# Mutating a nanobody against a Nocardia DUF2218 protein

The target is a DUF2218 domain-containing protein from Nocardia.

Target sequence: MAGVEINDRFVRRTLDNGRVEEVLWQELSEVRIITTADGPFADDVFFVLIGARGNGCVVPHSAADTAFLMRLQQLPGFDHAKVIEAMGTVTDRQFLVWRRRN

Starting nanobody, numbered sequentially along the chain: QVQLVESGGGLVQAGGSLRLSCAASGRTSRVLAVGWFRQAPGKEREFVAAISLLGPSTYYADSVKGRFTISRDNAKNTVYLQMNSLKPEDTAVYYCAASRGVTLSDSAEDYDYWGQGTQVTVSS

Modelled complex:
């Protein structure tokens, strides 16, 4: 069973095979949303957090608590309109919702 | 649920080039990385190269670095392995594999879906 841990330092997921993926908030470079046609009995919306060194973490919407979502929405340049579009999408798609600028 | 089909293998003289293709079909939205592995007769399967489907990241085994290039065409759901300066020790069955994780891995157990392989034979 995959586990997701979200706190103010990092986002971490343990996959079914025991593999651990982790990204620190400070190293975050990109956020995407993946939608799938898998519902309603499986997760169909996923947040993909990508770090600057190429590491990352996939967070199912069902594991995304209010603090996590608020943290994402506070990222400078976060694309709220694209999130709304993604939440209304029931097909297999990917949406870039944030990229670090510097 | 995800099918991977390799193509482009064949017989080539040492020093030559081949381009392998890995076409993905089915429920591919959760496929986030693709790797190439190879297995020569009597040897264990070994990692060759991997590519992220979301960003620019690539990862190569030391034995192929500088000679092989992994690339992708997302519109075609296809990953390519350009193999240049081929050597007899590159002779193997080449497999593509797909992962639902973001981080590129050189461990076969981190890949969820596998193709059936394509033979590459490099003659001296």
């Amino acid at each position: 069973m995959a586990g997701v841990e979200i706190n103010d330092r990092f986002v971490r997921r343990t996959l079914d095979n025991g593999r651990v993926e982790e990204v620190l908030w400070q190293e975050l470079s990109e956020v995407r949303i993946i939608t799938t046609a898998d519902g309603p009995f499986a997760d169909d919306v996923f947040f993909v957090l990508i770090g600057a060194r190429g590491n990352g973490c996939v967070v199912p919407h069902s594991a995304a608590d209010t603090a996590f979502l608020m943290r994402l929405q506070q990222l400078p340049g976060f694309d709220h309109a694209k999130v709304i579009e993604a939440m209304g999408t029931v097909t297999d798609r990917q949406f870039l919702v944030w990229r670090r600028r510097n | 649920q995800v099918q991977l089909v390799e193509s482009g293998g064949g017989l080539v003289q040492a020093g030559g080039s081949l381009r392998l293709s890995c076409a993905a079909s089915g429920r591919t939205s959760r496929v986030l990385a693709v790797g190439w592995f190879r297995q020569a007769p009597g040897k264990e399967r070994e990692f060759v190269a991997a590519i992220s489907l979301l960003g620019p990241s690539t990862y190569y085994a030391d034995s192929v670095k500088g000679r092989f290039t992994i690339s992708r065409d997302n519109a075609k759901n296809t990953v390519y392995l350009q193999m240049n300066s081929l050597k007899p020790e590159d002779t193997a069955v080449y497999y593509c594999a797909a992962s639902r994780g973001v981080t590129l891995s050189d461990s076969a157990e981190d890949y969820d879906y596998w193709g059936q392989g394509t033979q590459v034979t490099v003659s001296s």

All structures and effects on binding described here come from computer prediction, not laboratory measurement.

## Valine 102 to alanine, threonine 103 to glutamine

In the binder's CDR3 loop, Val102 rests against target Gly56 and makes a backbone hydrogen bond to Glu21. Thr103 hydrogen-bonds to target Arg19, Glu21 and Gly56. Bearing both substitutions, the binder is predicted to bind about as strongly as the starting design, which remains our reference for comparison.

Ala102 keeps valine's contacts, while Gln103 only grazes the target. Threonine's hydrogen bonds appear dispensable in this setting.

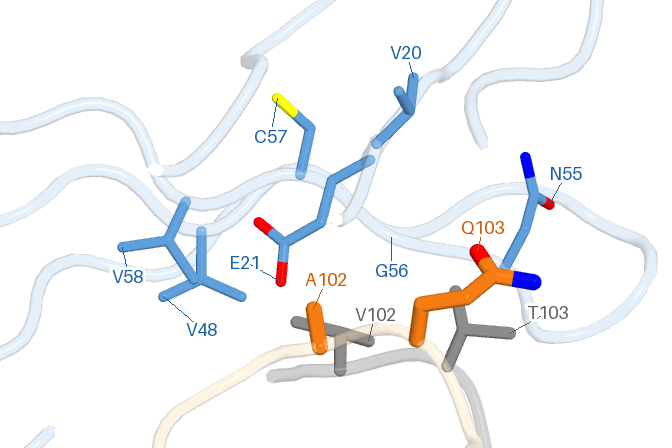
Valine 102 to alanine and threonine 103 to glutamine near target Glu21, Asn55 and Gly56, with old side chains gray, new ones orange and target residues blue. In every panel, a dashed line is a polar contact in that particular model; the description keeps to bonds found in a majority of the models.

## Leucine 32 to valine

Leu32, in CDR1, lightly brushes target Ile34, Val58 and Gln94. The prediction flags a large possible affinity loss for this mutation.

No reliable bound arrangement emerges, and such faint contacts hardly explain why. Leucine may support the loop's shape in a way that the shorter, branched valine cannot.

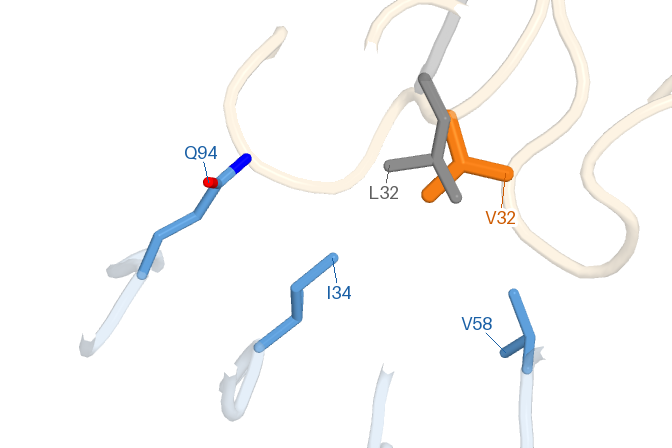
Leucine 32 to valine, with target Ile34, Val58 and Gln94.

## Valine 102 to asparagine

Here Val102, which lies against target Gly56 and bonds to Glu21, changes alone. After this mutation, the binder is expected to hold the target far more loosely than the reference does.

The model cannot place the binder with confidence. Since alanine was tolerated, polarity is a likelier problem than size: an amide is costly to bury without hydrogen-bond partners.

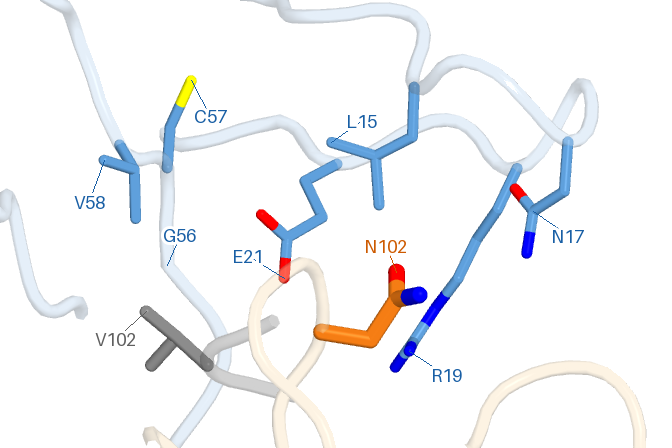
Valine 102 to asparagine, overlaid on the earlier design's pose, near target Glu21, Gly56 and Val58.

## Aspartate 110 to serine

Asp110, in CDR3, lies against target Arg19 and forms a salt bridge with it. The serine variant probably binds about equally well, according to the prediction.

Ser110 hydrogen-bonds to Arg19 instead, suggesting that a neutral polar partner can substitute for the charge.

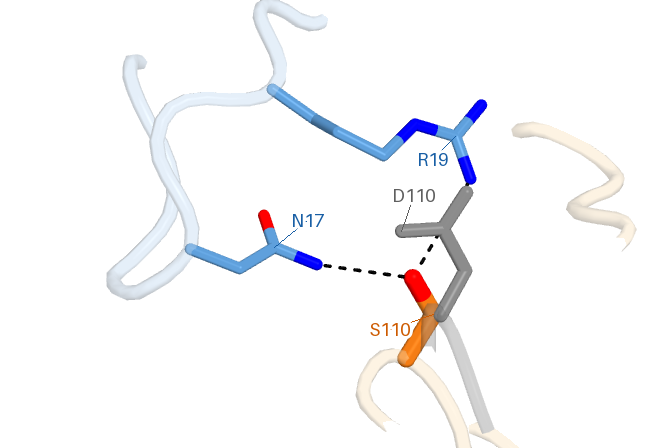
Aspartate 110 to serine, with target Asn17 and Arg19.

## Arginine 27 to histidine

Arg27, in CDR1, forms salt bridges with the target's loop residues Asp38 and Asp92. In the model, the histidine variant associates about as readily as the reference.

His27 gives up the bridges but hydrogen-bonds to Asp92, which may be enough at this acidic patch.

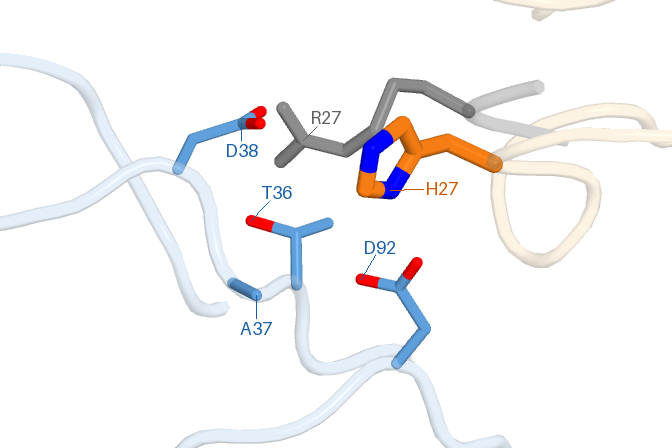
Arginine 27 to histidine, with target Asp38 and Asp92.

## Valine 102 to leucine, serine 105 to threonine

Val102 contacts target Gly56 and Glu21, while Ser105, also in CDR3, skims Arg19. Relative to the reference, the pair leaves predicted association essentially unaltered.

Leu102 reaches further, to target Val48, Cys57 and Val58, and Thr105 settles against Arg19. However, binder Thr103 loses hydrogen bonds to Glu21 and Gly56, perhaps cancelling the added packing.

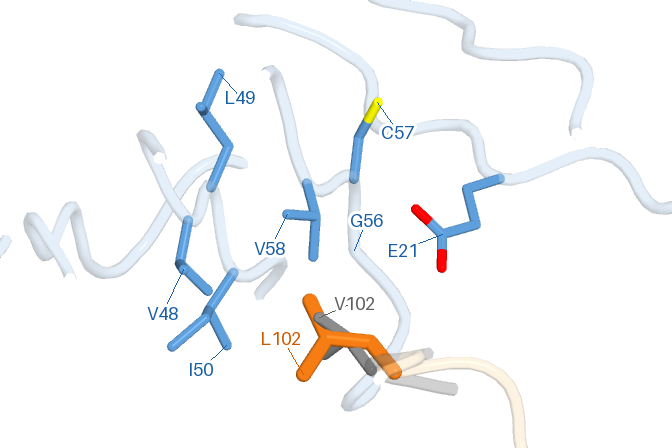
Valine 102 to leucine, with target Val48, Gly56, Cys57 and Val58.

## Arginine 27 to lysine

This mutation keeps a positive charge where Arg27 bridges target Asp38 and Asp92. Bearing lysine, the binder has about the same predicted binding strength.

Lys27 bridges only Asp38. Together with the histidine result, this suggests that neither bridge is individually essential.

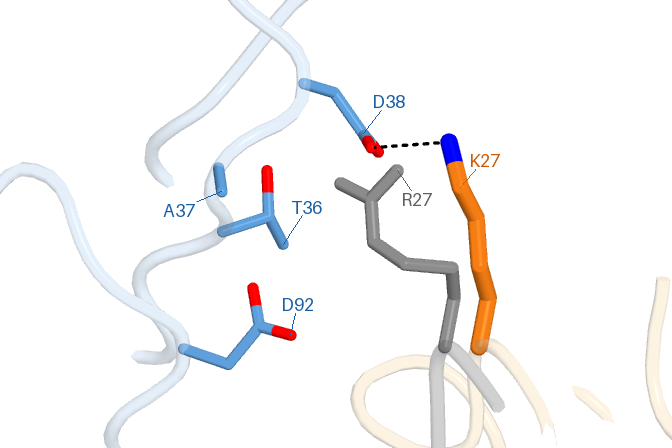
Arginine 27 to lysine, with target Asp38 and Asp92.

## Leucine 104 to threonine

Leu104, in CDR3, makes only glancing contact with target Arg19. The prediction flags this mutation as possibly neutral for affinity.

Thr104 has no lasting target contact, so leucine's hydrophobic bulk probably contributes little.

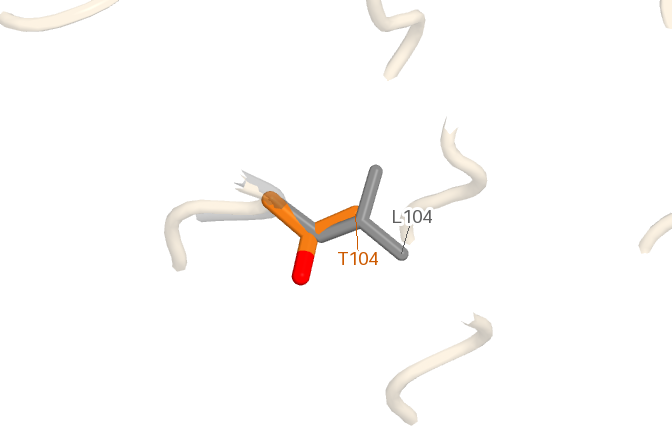
Leucine 104 to threonine, with no target residue close enough to draw.

## Alanine 108 to glutamate

Ala108, in CDR3, has no consistent contact with the target. After the mutation, the binder is expected to hold on about as tightly as the reference.

Glu108 also stays clear of the target, so its charge presumably finds no partner.

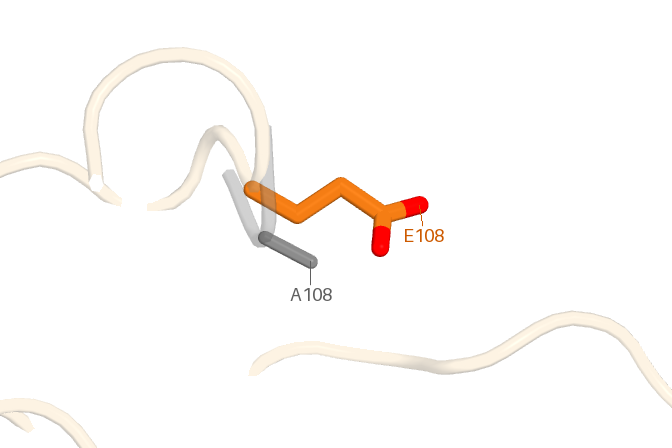
Alanine 108 to glutamate, with no target residue close enough to draw.

## Glycine 101 to leucine

Gly101, in CDR3, has no side chain and only grazes target Arg19 and Glu21. The leucine variant is predicted to bind far better, and becomes the reference.

Leu101 nestles against target Leu15 and Glu21. Binder Thr103 gains packing and a further hydrogen bond with Glu21, although it loses its bonds to Arg19 and Gly56. Leucine likely covers nonpolar surface that glycine left open, and may also stiffen the loop.

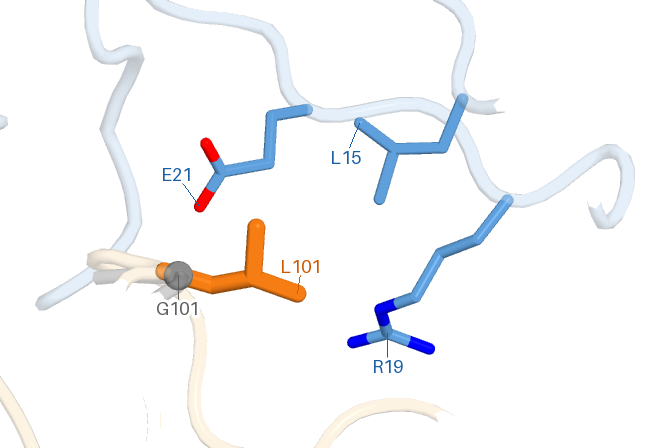
Glycine 101 to leucine, with target Leu15, Arg19 and Glu21.

## Serine 57 to valine, serine 107 to arginine

Ser57, in CDR2, brushes target Arg53 and Gly54, while Ser107, in CDR3, makes no steady contact. In the model, this variant associates more readily than the reference, so both mutations are carried forward.

Val57 remains peripheral, and Arg107 sits near target Arg19, a normally repulsive pairing. Neither explains the gain. The effect may be indirect, since binder Thr103 now touches target Asn55 and regains its bond to the Gly56 backbone.

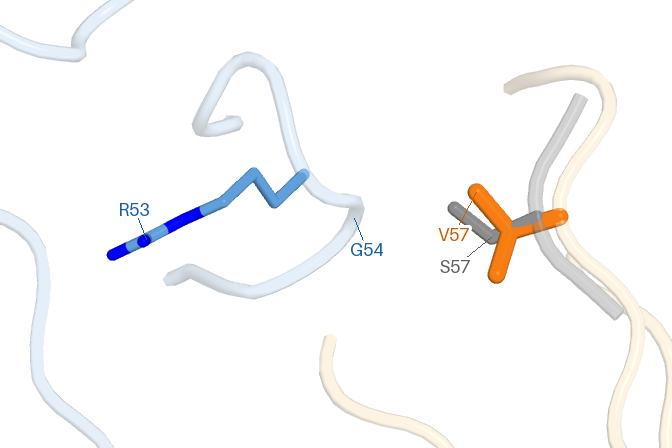
Serine 57 to valine, with target Arg53 and Gly54.

## Leucine 101 to phenylalanine, threonine 103 to tyrosine

Leu101 rests on target Leu15 and Glu21, while Thr103 touches Asn55 and hydrogen-bonds to Glu21 and Gly56. Relative to the reference, the pair greatly weakens predicted association.

Phe101 retains only Leu15. Tyr103 lies against Arg19 and Glu21 and bonds to Arg19, but threonine's hydrogen bonds are gone. The rings may be too bulky for this stretch, though their effects cannot be separated.

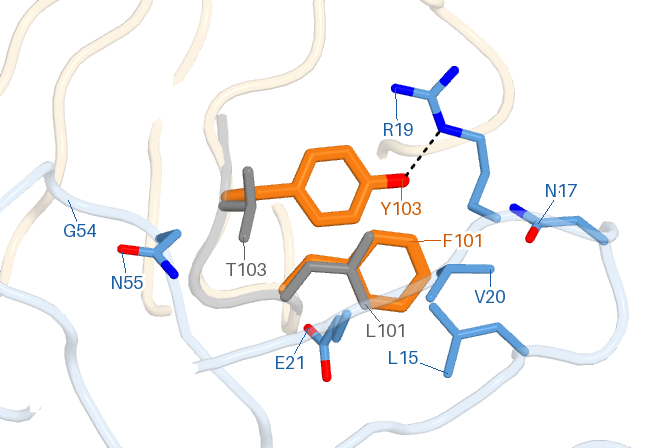
Leucine 101 to phenylalanine and threonine 103 to tyrosine, with target Leu15, Arg19 and Glu21.

## Serine 105 to glutamine, arginine 107 to aspartate

Ser105 skims target Arg19, and Arg107 holds a like charge near it. Bearing both substitutions, the binder is predicted to bind with unchanged strength, so the reference stands.

Gln105 hydrogen-bonds to Arg19, and Asp107 forms a salt bridge with it. These attractive pairings may gain little because water competes for the same groups.

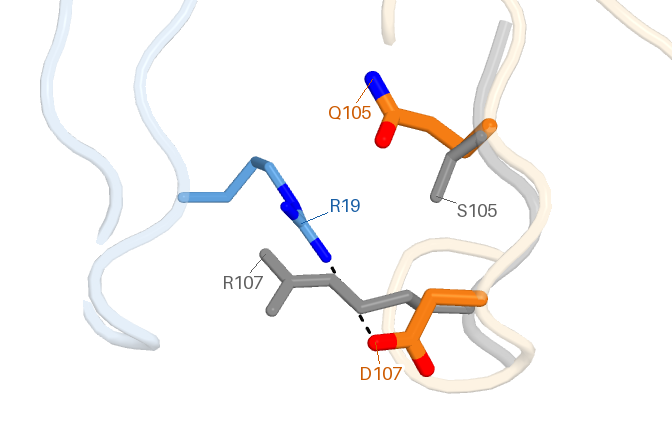
Serine 105 to glutamine and arginine 107 to aspartate, with target Arg19.

## Arginine 27 to histidine, leucine 104 to tyrosine

Arg27 bridges target Asp38 and Asp92, and Leu104 grazes Arg19. The prediction flags a large possible affinity loss for the pair.

No dependable complex is obtained. Histidine was tolerated earlier, so suspicion falls on the bulky Tyr104, but the reference has since changed and tyrosine is never tested alone.

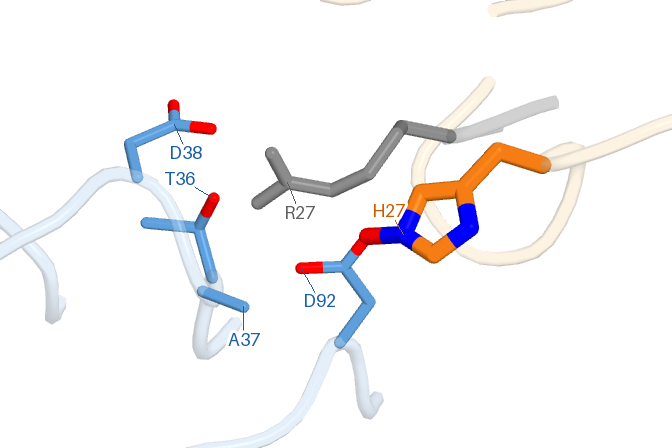
Arginine 27 to histidine, with target Asp38 and Asp92.

## Leucine 101 to lysine

Leu101 lies against target Leu15 and the acidic Glu21. After the mutation, the binder is expected to hold on far more loosely than the reference.

Lys101 touches the same residues without forming a salt bridge, and binder Asp110 loses a hydrogen bond to target Asn17. The site probably suits leucine's compact hydrocarbon better than a flexible, charged chain.

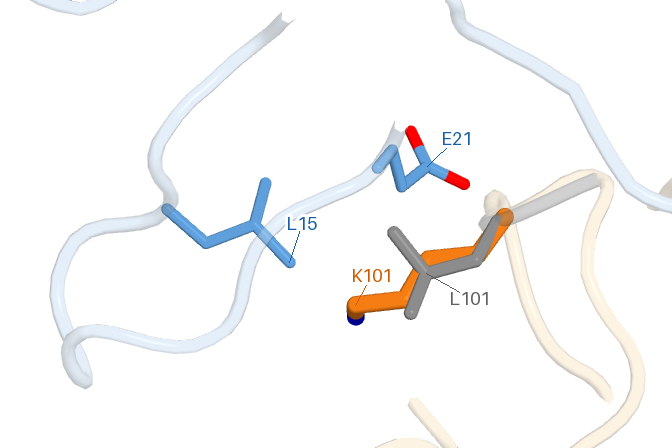
Leucine 101 to lysine, with target Leu15 and Glu21.

## Serine 29 to phenylalanine

Ser29, in CDR1, sits against target Asp92 and makes a backbone hydrogen bond to Gln94. The phenylalanine variant is predicted to bind much worse.

Phe29 keeps no stable target contact. Its rigid ring probably cannot fit where serine sat, displacing this part of the loop.

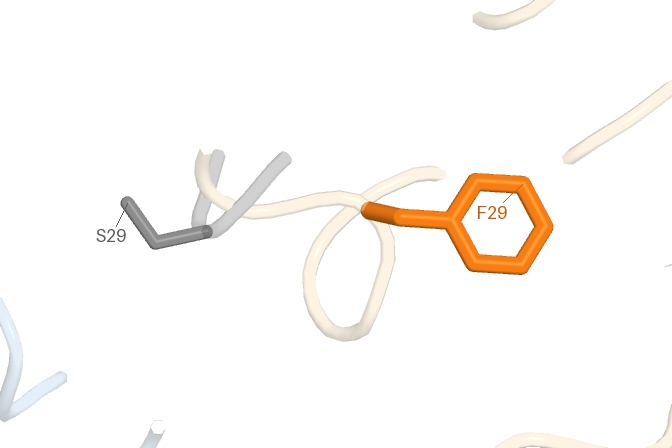
Serine 29 to phenylalanine, with the old binder overlaid on the new pose and no target residue close enough to draw.

## Arginine 27 to proline, serine 29 to arginine

Arg27 bridges target Asp38 and Asp92, while Ser29 contacts Asp92 and Gln94. In the model, this variant associates less readily than the reference.

Arg29 loses the Gln94 bond but lies along target Ile34, Asp92 and Arg93. Pro27 merely brushes Asp92. Unlike histidine or lysine, proline cannot donate a hydrogen bond, which may outweigh the new packing, although either mutation could be responsible.

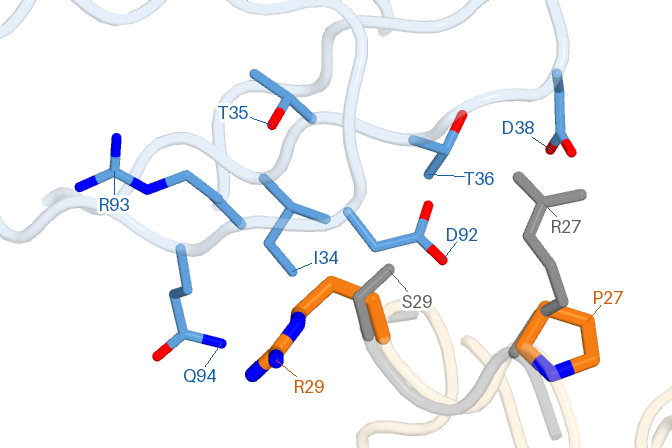
Arginine 27 to proline and serine 29 to arginine, with target Ile34, Asp38, Asp92 and Arg93.

## Serine 29 to valine, arginine 100 to glutamine

Ser29 contacts target Asp92 and Gln94, and Arg100, in CDR3, grazes Val58. Relative to the reference, the pair strengthens predicted association, and both mutations are kept.

Val29 trades the Gln94 bond for packing against target Ile34, Asp92 and Arg93. Gln100 still only grazes Val58, and binder Glu109 gains a backbone bond to Asn17. Valine's compact fit is a plausible cause, but removing the charge at 100 could also contribute.

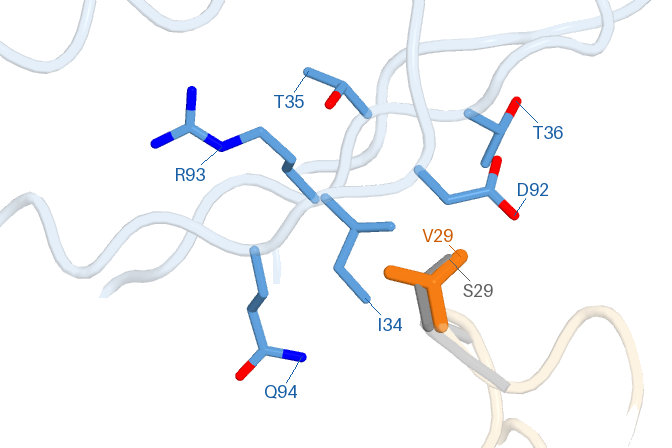
Serine 29 to valine, with target Ile34, Asp92 and Arg93.

## The resulting design

The best design carries Val29, Val57, Gln100, Leu101 and Arg107. Its interface is confidently modelled, and its predicted binding is far better than the starting nanobody's.

Final sequence: QVQLVESGGGLVQAGGSLRLSCAASGRTVRVLAVGWFRQAPGKEREFVAAISLLGPVTYYADSVKGRFTISRDNAKNTVYLQMNSLKPEDTAVYYCAASQLVTLSDRAEDYDYWGQGTQVTVSS

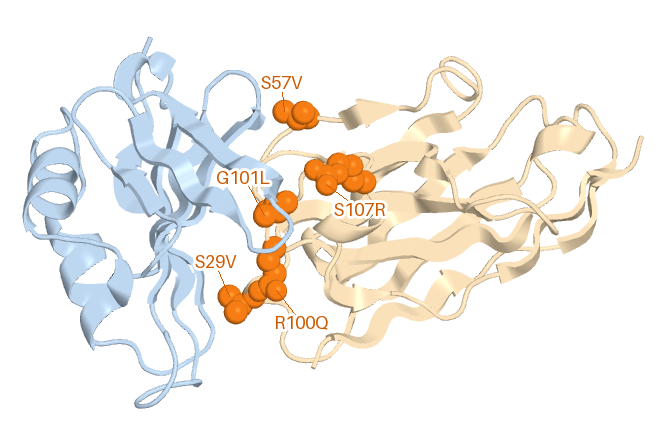
The whole final complex, with the target pale blue, the binder pale orange and side chains that differ from the start as orange spheres.

## What this target wants from a binder

In CDR3, the predictions most clearly favor leucine at binder position 101, against target Leu15 and Glu21. Position 102 tolerates nonpolar side chains of several sizes, and Thr103 supplies hydrogen bonds to target Glu21 and Gly56. Polar residues at binder positions 105 and 110 suit target Arg19, though salt bridges there show no clear advantage.

In CDR1, the predictions favor a compact residue such as valine at 29, a hydrogen-bond donor at 27 facing target Asp38 and Asp92, and retaining Leu32. Binder Arg30 rests on target Thr36 and Phe46, and Leu54 in CDR2 on Arg32 and Ile50, but neither position is varied.

The predictions disfavor phenylalanine at binder position 29, valine at 32, lysine at 101 and asparagine at 102. Proline at 27 and aromatic rings at 101, 103 and 104 also warrant caution, although each is tested only alongside another mutation.